A cysteine on an exposed helix marked the centre of this site on the target, a CdiI immunity protein domain-containing protein from Pseudomonas. Around it lay a tyrosine, a glutamine, a histidine and several acidic side chains.

Target sequence: MNMKNYSILGQLLGCYFHQDWPEEFSDSSEVIHEIINSEPHDKLLAGVDELDQLLALKLSEEACREIMIAKIGCFFEPESEGLTYADWLLRVRVAFLEH

Starting minibinder, 85 residues long: MEVLIQLPKGQKKPFRAVHQGIIEEFSKRGIAIPQHMRRVNNILIISFDNEEEKELILEVIDRVAKRLFGKKGAREFMKYVRVVQ

Here is the predicted structure of the unmutated complex.
């Protein structure tokens, strides 16, 4: 069975938005800027591919949250900044492409 | 039952590199280790259910450490790795 795997997003989002990420960063924008400045360009593009796969699933907000936390390891809650997961992930995608 | 990697505070970049390397290595091997790996402060926690999984996790950590820090650096790094059973 081919299990869907978000390894690149785990590296790009999970390793930065870990459970205690607010001790390192002030808000999600600061984290995204650090990711873009620290990671190779080709890895950011691979992350966009995985974001597209995730977004294509058209998940409910609850299902998306479960994948983000349980499979990707991203503990940022977009609601804390007035966003849905769908909206936030689209913004991340744009950010990875426009740097 | 867990493998713990705990680095001294202030070593954020080496810690993140190890975390990313472990994810990459499991992916290259086609091994799905989903939510069993998490980070709390400067502790990376990897859960296992049996001795075979424990041995695999330790092998992966050692391989990643050697890749990032060389043989000598990996020996020093492995001092921060604990198994809690």
């Amino acid at each position: 069975m081919n299990m869907k795997n978000y390894s690149i997003l785990g590296q790009l989002l999970g390793c930065y938005f870990h459970q205690d990420w607010p001790e390192e960063f002030s808000d999600s924008s600061e984290v995204i800027h650090e990711i873009i400045n620290s990671e190779p360009h080709d890895k950011l593009l691979a992350g966009v591919d995985e974001l597209d796969q995730l977004l294509a699933l058209k998940l409910s907000e609850e299902a998306c949250r479960e994948i983000m936390i349980a499979k990707i390891g991203c503990f940022f809650e977009p609601e804390s900044e007035g966003l849905t997961y769908a909206d936030w992930l689209l913004r991340v995608r744009v950010a990875f492409l426009e740097h | 039952m867990e493998v713990l990697i705990q680095l001294p505070k202030g070593q954020k970049k080496p810690f993140r590199a190890v975390h990313q390397g472990i994810i990459e290595e499991f992916s290259k091997r086609g091994i799905a280790i989903p939510q069993h790996m998490r980070r709390v402060n400067n502790i990376l926690i990897i859960s296992f259910d049996n001795e075979e999984e424990k041995e695999l996790i330790l092998e992966v950590i050692d391989r990643v450490a050697k890749r990032l820090f060389g043989k000598k650096g990996a020996r020093e790094f492995m001092k921060y790795v604990r198994v809690v059973q």

Nothing was measured experimentally: all structures and binding effects were computational predictions.

Helix 1 of the starting binder presented K12, R16, H19, Q20 and I23 to the target, while Q35, R39 and N41 made contact from strand 2 and its flanking loops. Each mutant was made from, and compared with, the best design up to that point, called the parent. Mutations always refer to the binder.

## Mutant 1: Q20E and E24L

With Q20E and E24L in place, predicted binding was weaker than for the parent. Binder Q20 had rested against target Q11 and C15, hydrogen bonding to the Q11 backbone and to target E39, whereas binder E24 only grazed the surface. The mutant could not be placed reliably. Glutamate at position 20 plausibly removed a hydrogen bond donor and repelled target E39, though E24L may have contributed.

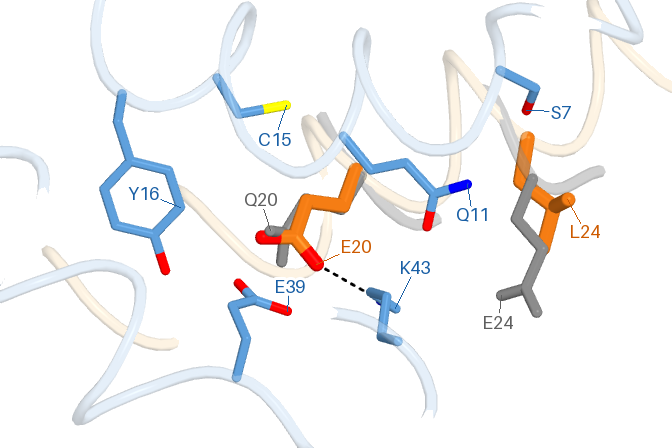
Q20E and E24L near target S7, Q11, C15 and E39, with old side chains gray, new ones orange and target residues blue. Here and below, any dashes link polar atoms that lie close in one sampled model; a bond that most other predictions lack is treated as absent in the text.

## Mutant 2: K12M and R39K

The binder bearing K12M and R39K fell far short of the parent in predicted binding. Binder K12 had leaned on target E24, and binder R39 on target H18. Losing a positive charge beside a glutamate may have mattered, but no trustworthy pose emerged to show what changed.

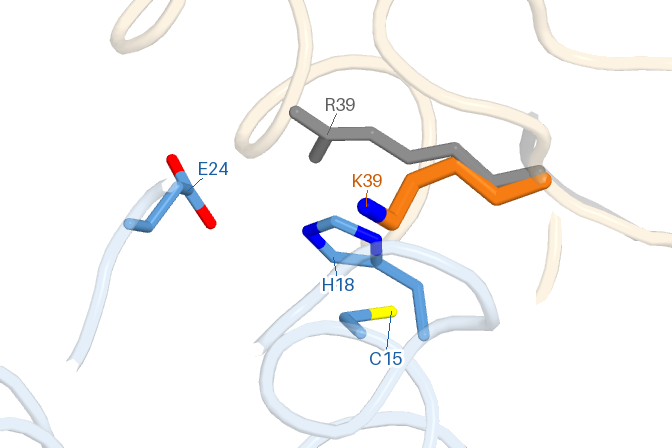
R39K, laid onto the parent's pose, near target C15, H18 and E24.

## Mutant 3: Q20E and R39T

Q20E with R39T was predicted to be strongly affinity-reducing. The binding geometry was again uncertain. Judging from the parent, the pair put an acid near target E39 and shortened the side chain that had covered target H18.

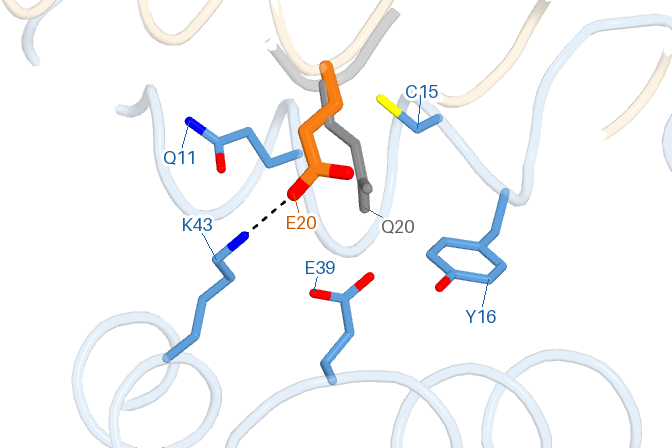
Q20E near target Q11, C15, Y16 and E39.

## Mutant 4: P34I and R39P

What P34I and R39P did was boost predicted binding greatly, and this mutant became the parent. In the binder's loop, P34 had only brushed target A70, but I34 packed against target K71 and I72. Binder P39 kept the contact with target H18. Elsewhere, binder S27 gained a hydrogen bond to target N5, and binder I23 left target G10. Added hydrophobic packing at position 34 was a reasonable explanation, although neither mutation was tested alone.

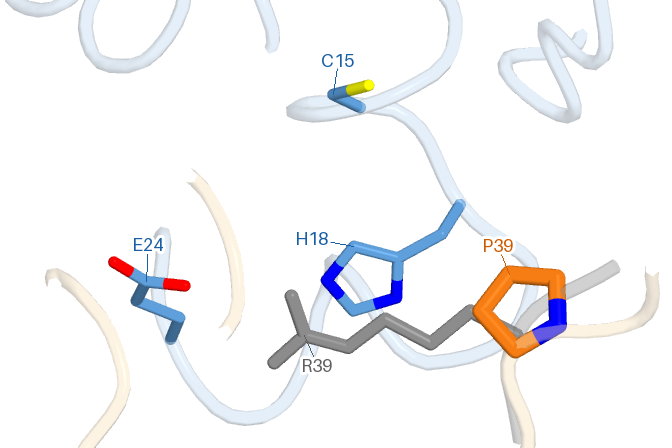
R39P near target C15, H18 and E24.

## Mutant 5: A17K and I34V

The A17K and I34V changes helped predicted binding, and both were carried forward. The smaller V34 still reached target K71 and I72, and binder I23 regained target G10. Position 17 made no steady contact before or after. Valine may have let the helix settle, or lysine may have complemented the acidic surface from a distance.

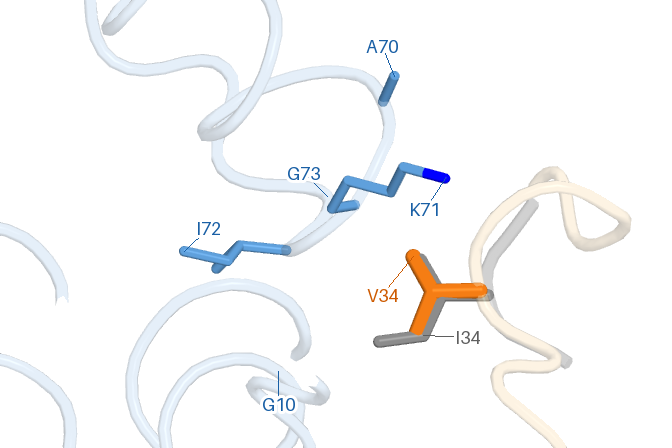
I34V near target G10, A70, K71 and I72.

## Mutant 6: K12S and Q20M

With K12S and Q20M, modelled binding was weaker than the parent's. Binder S12 hydrogen bonded to target E24, where lysine had packed. M20 lay against target Q11, C15 and E39 but could not supply glutamine's hydrogen bonds, and binder I23 lost target S7 and G10. Filling the space at position 20 was probably not enough.

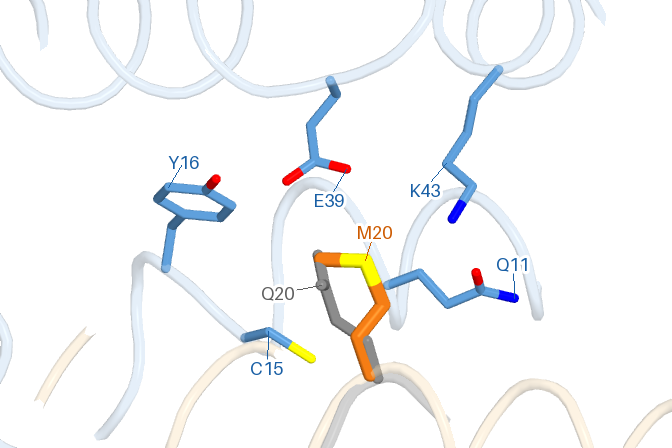
Q20M near target Q11, C15, Y16 and E39.

## Mutant 7: H19M and Q20M

The binder carrying H19M and Q20M was predicted to underperform the parent by a wide margin. M19 touched target C15 as histidine had, and M20 extended its packing to target Y16. However, the Q20 hydrogen bonds vanished, as did the one from the binder's N41 backbone to target D20, and binder I23 slipped off target S7 and G10. Nonpolar contact apparently made a poor substitute for these interactions.

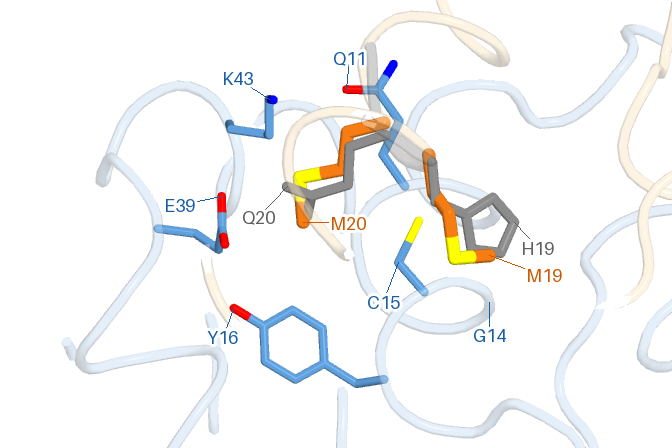
Q20M and H19M near target Q11, G14, C15, Y16 and E39.

## Mutant 8: K12R and R16P

K12R with R16P was computed to be severely affinity-reducing. Binder R16 had lain across target C15 and Y16 and formed a salt bridge with target E24, which binder K12 also touched. The mutant had no dependable pose. Proline lacks both arginine's charge and a backbone NH, so it probably cost the salt bridge and disturbed helix 1.

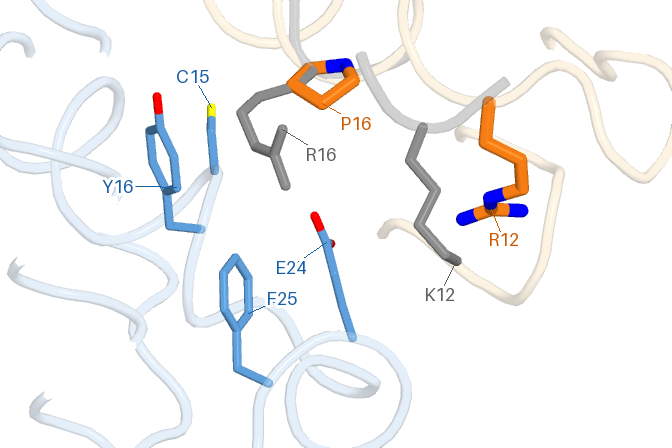
R16P and K12R, laid onto the parent's pose, near target C15, Y16, E24 and F25.

## Mutant 9: K13H and R16I

In essence, K13H and R16I reduced predicted binding. Binder I16 kept target Y16 but gave up target C15 and the salt bridge to target E24, which also lost binder K12. Binder K13 had skimmed target E34, while H13 made no lasting contact. A new salt bridge from binder K17 to target E39 seemed insufficient compensation.

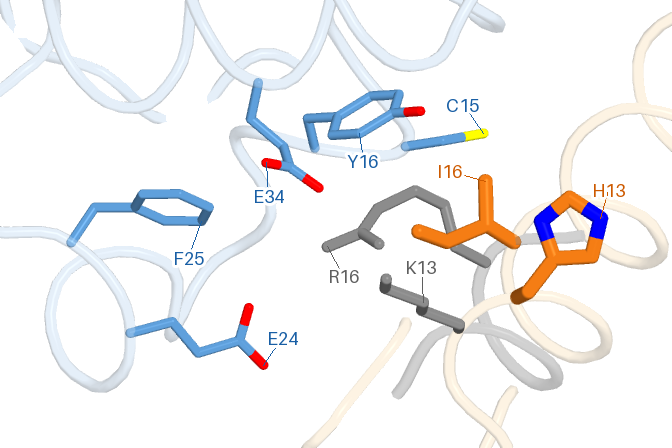
R16I and K13H near target C15, Y16, E24 and E34.

## Mutant 10: K12R and R16I

The K12R and R16I changes hurt predicted binding badly. Binder R12 added salt bridges to target E24 and E34, yet I16 again held only target Y16. This suggested that charge one helical turn away could not stand in for binder R16. The contacts did not explain why the loss exceeded that of mutant 9.

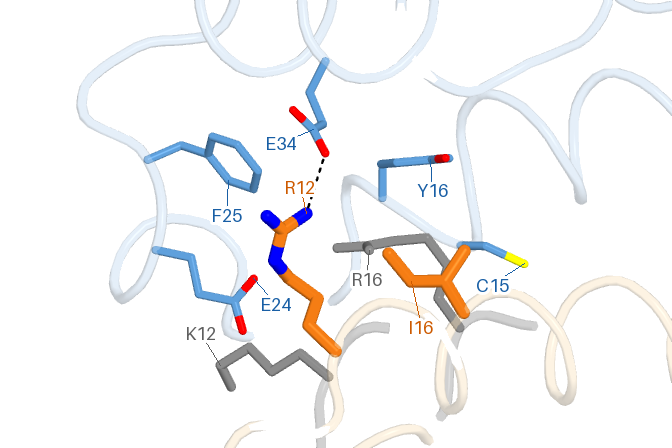
R16I and K12R near target C15, Y16, E24 and E34.

## Mutant 11: K13Y and R16Y

With K13Y and R16Y in place, binding was expected to be much weaker than the parent's. No reliable arrangement of the complex was found. Both mutations took positive charge from helix 1 near target E24 and E34, and a rigid ring probably could not follow arginine's path across target C15 and Y16.

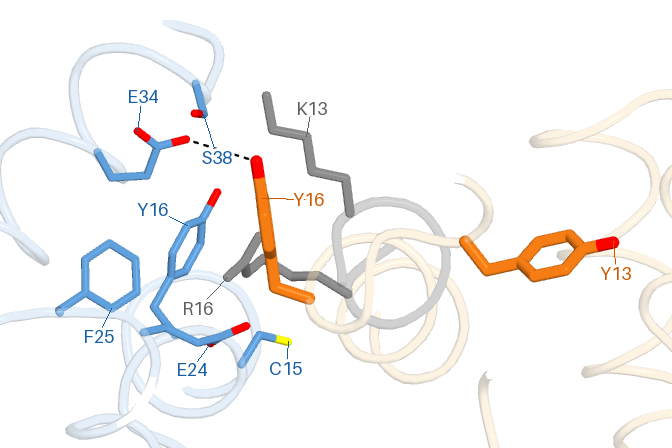
R16Y and K13Y near target C15, Y16, E24 and E34.

## Mutant 12: Q20K and N41R

The binder bearing Q20K and N41R underperformed the parent in the predictions. K20 still packed against target Q11 and C15 and made a salt bridge with target E39, but lost the hydrogen bond to the Q11 backbone. In the binder's loop, R41 kept the backbone bond to target D20 and paired with target E23. Glutamine's precise fit may have been worth more than the new charge pairs, which must pay for shedding water.

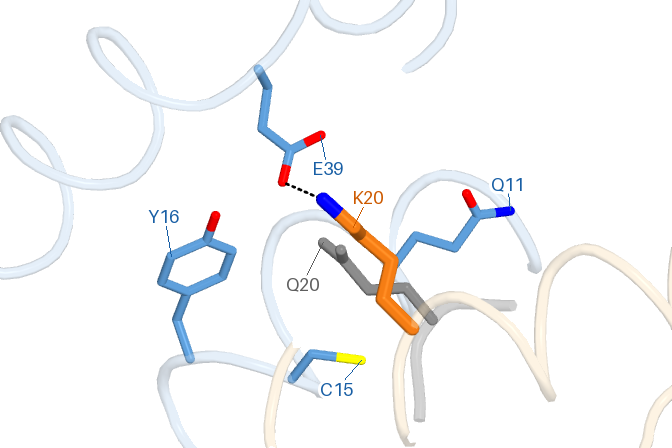
Q20K near target Q11, C15, Y16 and E39.

## Mutant 13: Q20I and V40A

Q20I with V40A was modelled as sharply affinity-reducing. I20 met target Q11 and C15 without hydrogen bonds, and binder position 40 remained marginal to target D20. The pose shifted: binder I23 left target S7 and G10, and binder V34 left target K71, while new contacts included a hydrogen bond from binder R38 to target H18. Either the branched isoleucine or lost bulk in strand 2 could have caused the movement.

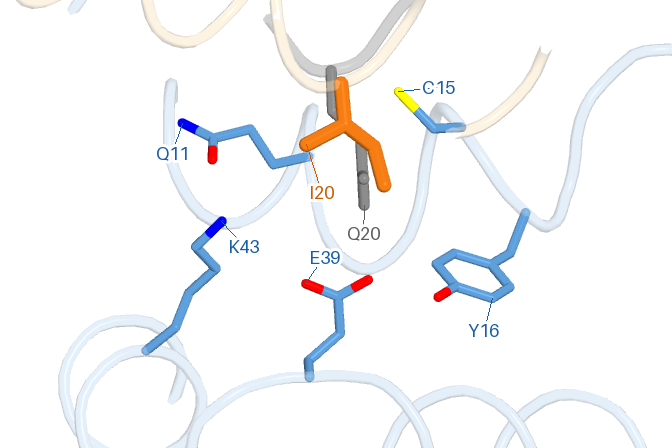
Q20I near target Q11, C15, Y16 and E39.

## Mutant 14: R16Q and Q20W

What R16Q and Q20W did was cut predicted binding steeply. The mutant's placement was too uncertain to read contacts from. Glutamine could not reproduce the salt bridge to target E24, and tryptophan was probably too bulky for the space beside target Q11 and C15.

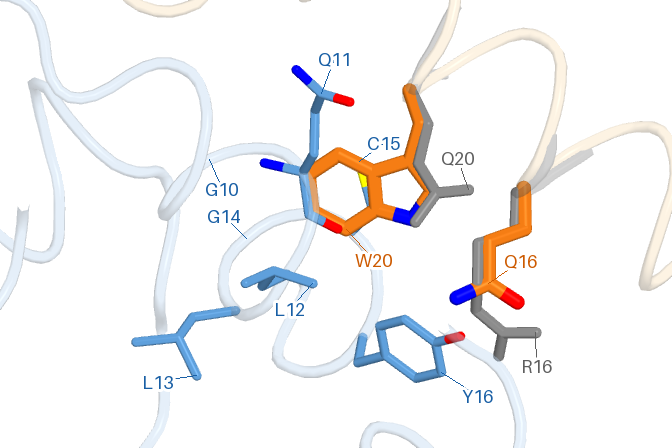
Q20W and R16Q, laid onto the parent's pose, near target Q11, G14, C15 and Y16.

## Mutant 15: R16L and H19W

The R16L and H19W changes greatly harmed predicted binding. L16 preserved packing with target C15 and Y16, and W19 reached target H18 as well as C15. Target E24, however, lost both its salt bridge and its contact with binder K12, and binder I23 lost target S7 and G10. Position 16 seemed to need more than packing, though the large tryptophan may also have displaced the helix.

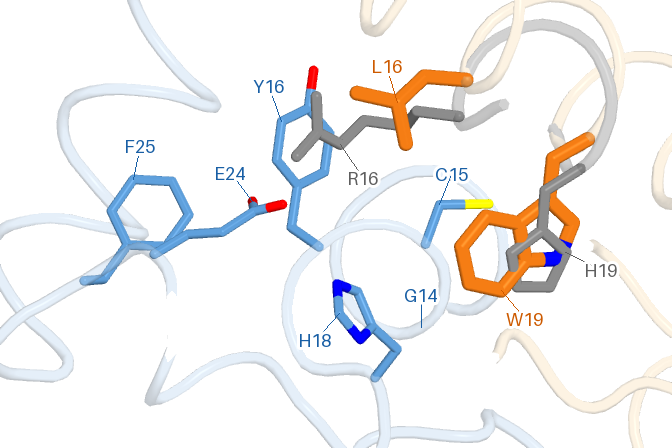
R16L and H19W near target C15, Y16, H18 and E24.

## Mutant 16: F15L and P39R

With F15L and P39R in place, predicted binding was stronger, and this mutant became the parent. Binder R39 packed against target H18 as proline had, and its backbone now hydrogen bonded to target Q19. Binder R38 also met Q19, while binder I23 lost target S7. Replacing proline may have freed the strand to fit this target loop. Position 15 had no persistent target contact in either form, but an indirect effect of F15L remained possible.

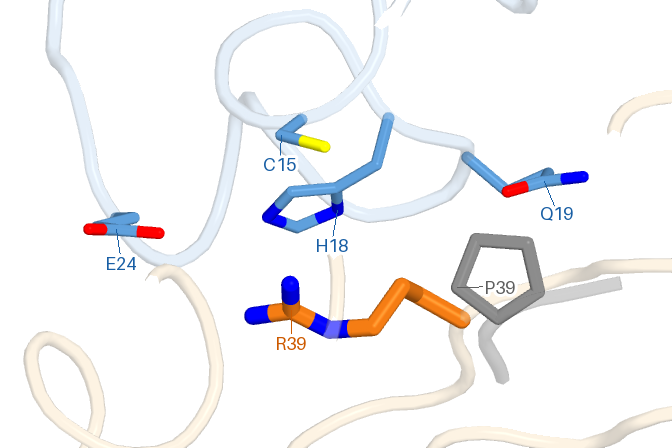
P39R near target C15, H18, Q19 and E24.

## Mutant 17: R16K and N41R

The binder carrying R16K and N41R trailed the new parent in predicted binding. K16 packed against and hydrogen bonded to target Y16, but lost the salt bridge to target E24. It also lost target C15, whose backbone had hydrogen bonded to R16 in this parent. R41 simply retained the backbone bond to target D20. Arginine's reach and broad guanidinium group therefore appeared to matter beyond its charge.

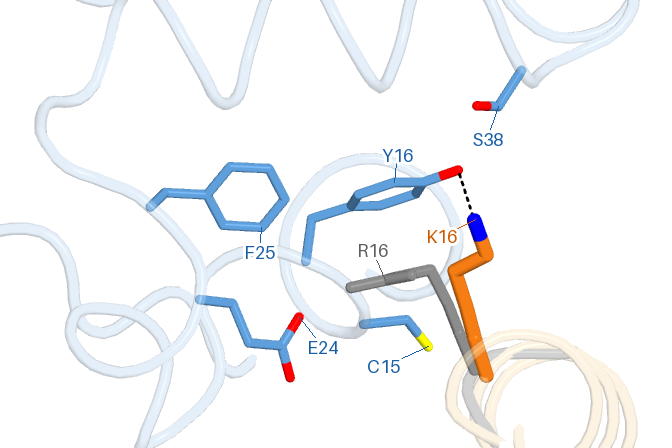
R16K near target C15, Y16, E24 and F25.

## Mutant 18: Q20M and R39Q

Q20M with R39Q was predicted to be affinity-reducing. M20 again offered packing without hydrogen bonds to target Q11 and E39. Binder Q39 stayed on target H18, but strand 2 lost its hold on target Q19, and binder R16 lost its bond to the target C15 backbone. Either mutation could have weakened this polar network.

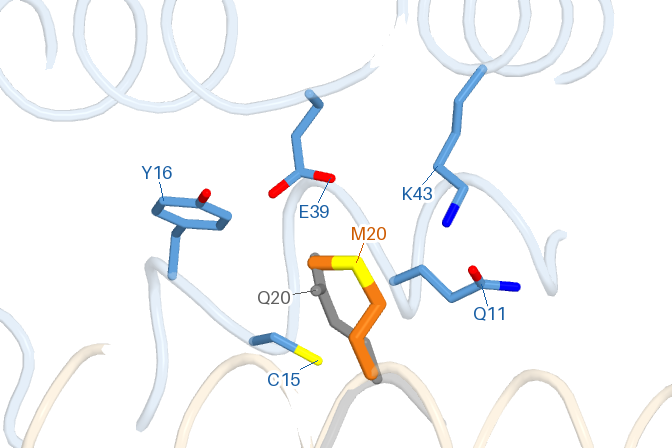
Q20M near target Q11, C15, E39 and K43.

## What the predictions favored

Mutant 16 was the best design overall, with predicted binding far better than the start's and a confidently modelled interface. It differed from the start by F15L, A17K and P34V, since position 39 had returned to arginine.

Final sequence: MEVLIQLPKGQKKPLRKVHQGIIEEFSKRGIAIVQHMRRVNNILIISFDNEEEKELILEVIDRVAKRLFGKKGAREFMKYVRVVQ

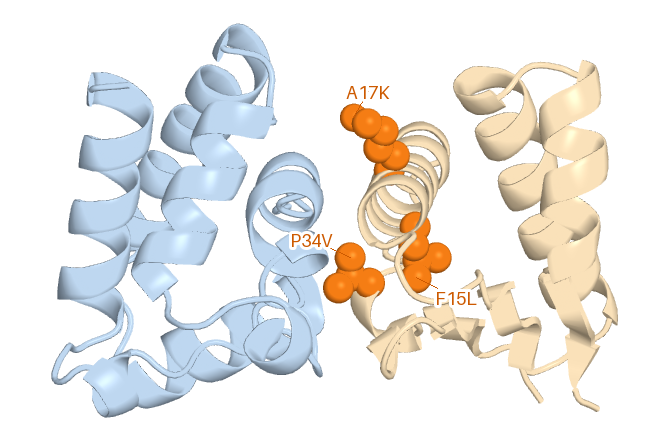
The final complex, with the target pale blue, the binder pale orange and side chains that differ from the start as orange spheres.

Because mutations came in pairs, the preferences of single positions were inferences. The predictions favored a binder helix with arginine at 16, spanning target C15 and Y16 to reach target E24, and glutamine at 20, hydrogen bonding to the target's Q11 backbone and E39. In the best design, binder K12 and K13 met target E24 and E34, binder H19 and I23 packed along the target helix, and binder S27 hydrogen bonded to target N5 and S7.

Beyond the helix, the predictions favored a branched hydrophobic residue such as valine at binder position 34, against target K71 and I72. They also favored a strand and loop lying close along target H18, Q19 and D20, held by side-chain packing and by backbone hydrogen bonds from binder R39 and N41.

The changes to avoid were those at binder positions 16 and 20. Every mutant that altered either had weaker predicted binding, whether the replacement was hydrophobic, aromatic, acidic or even lysine, and salt bridges gained elsewhere never made up the difference.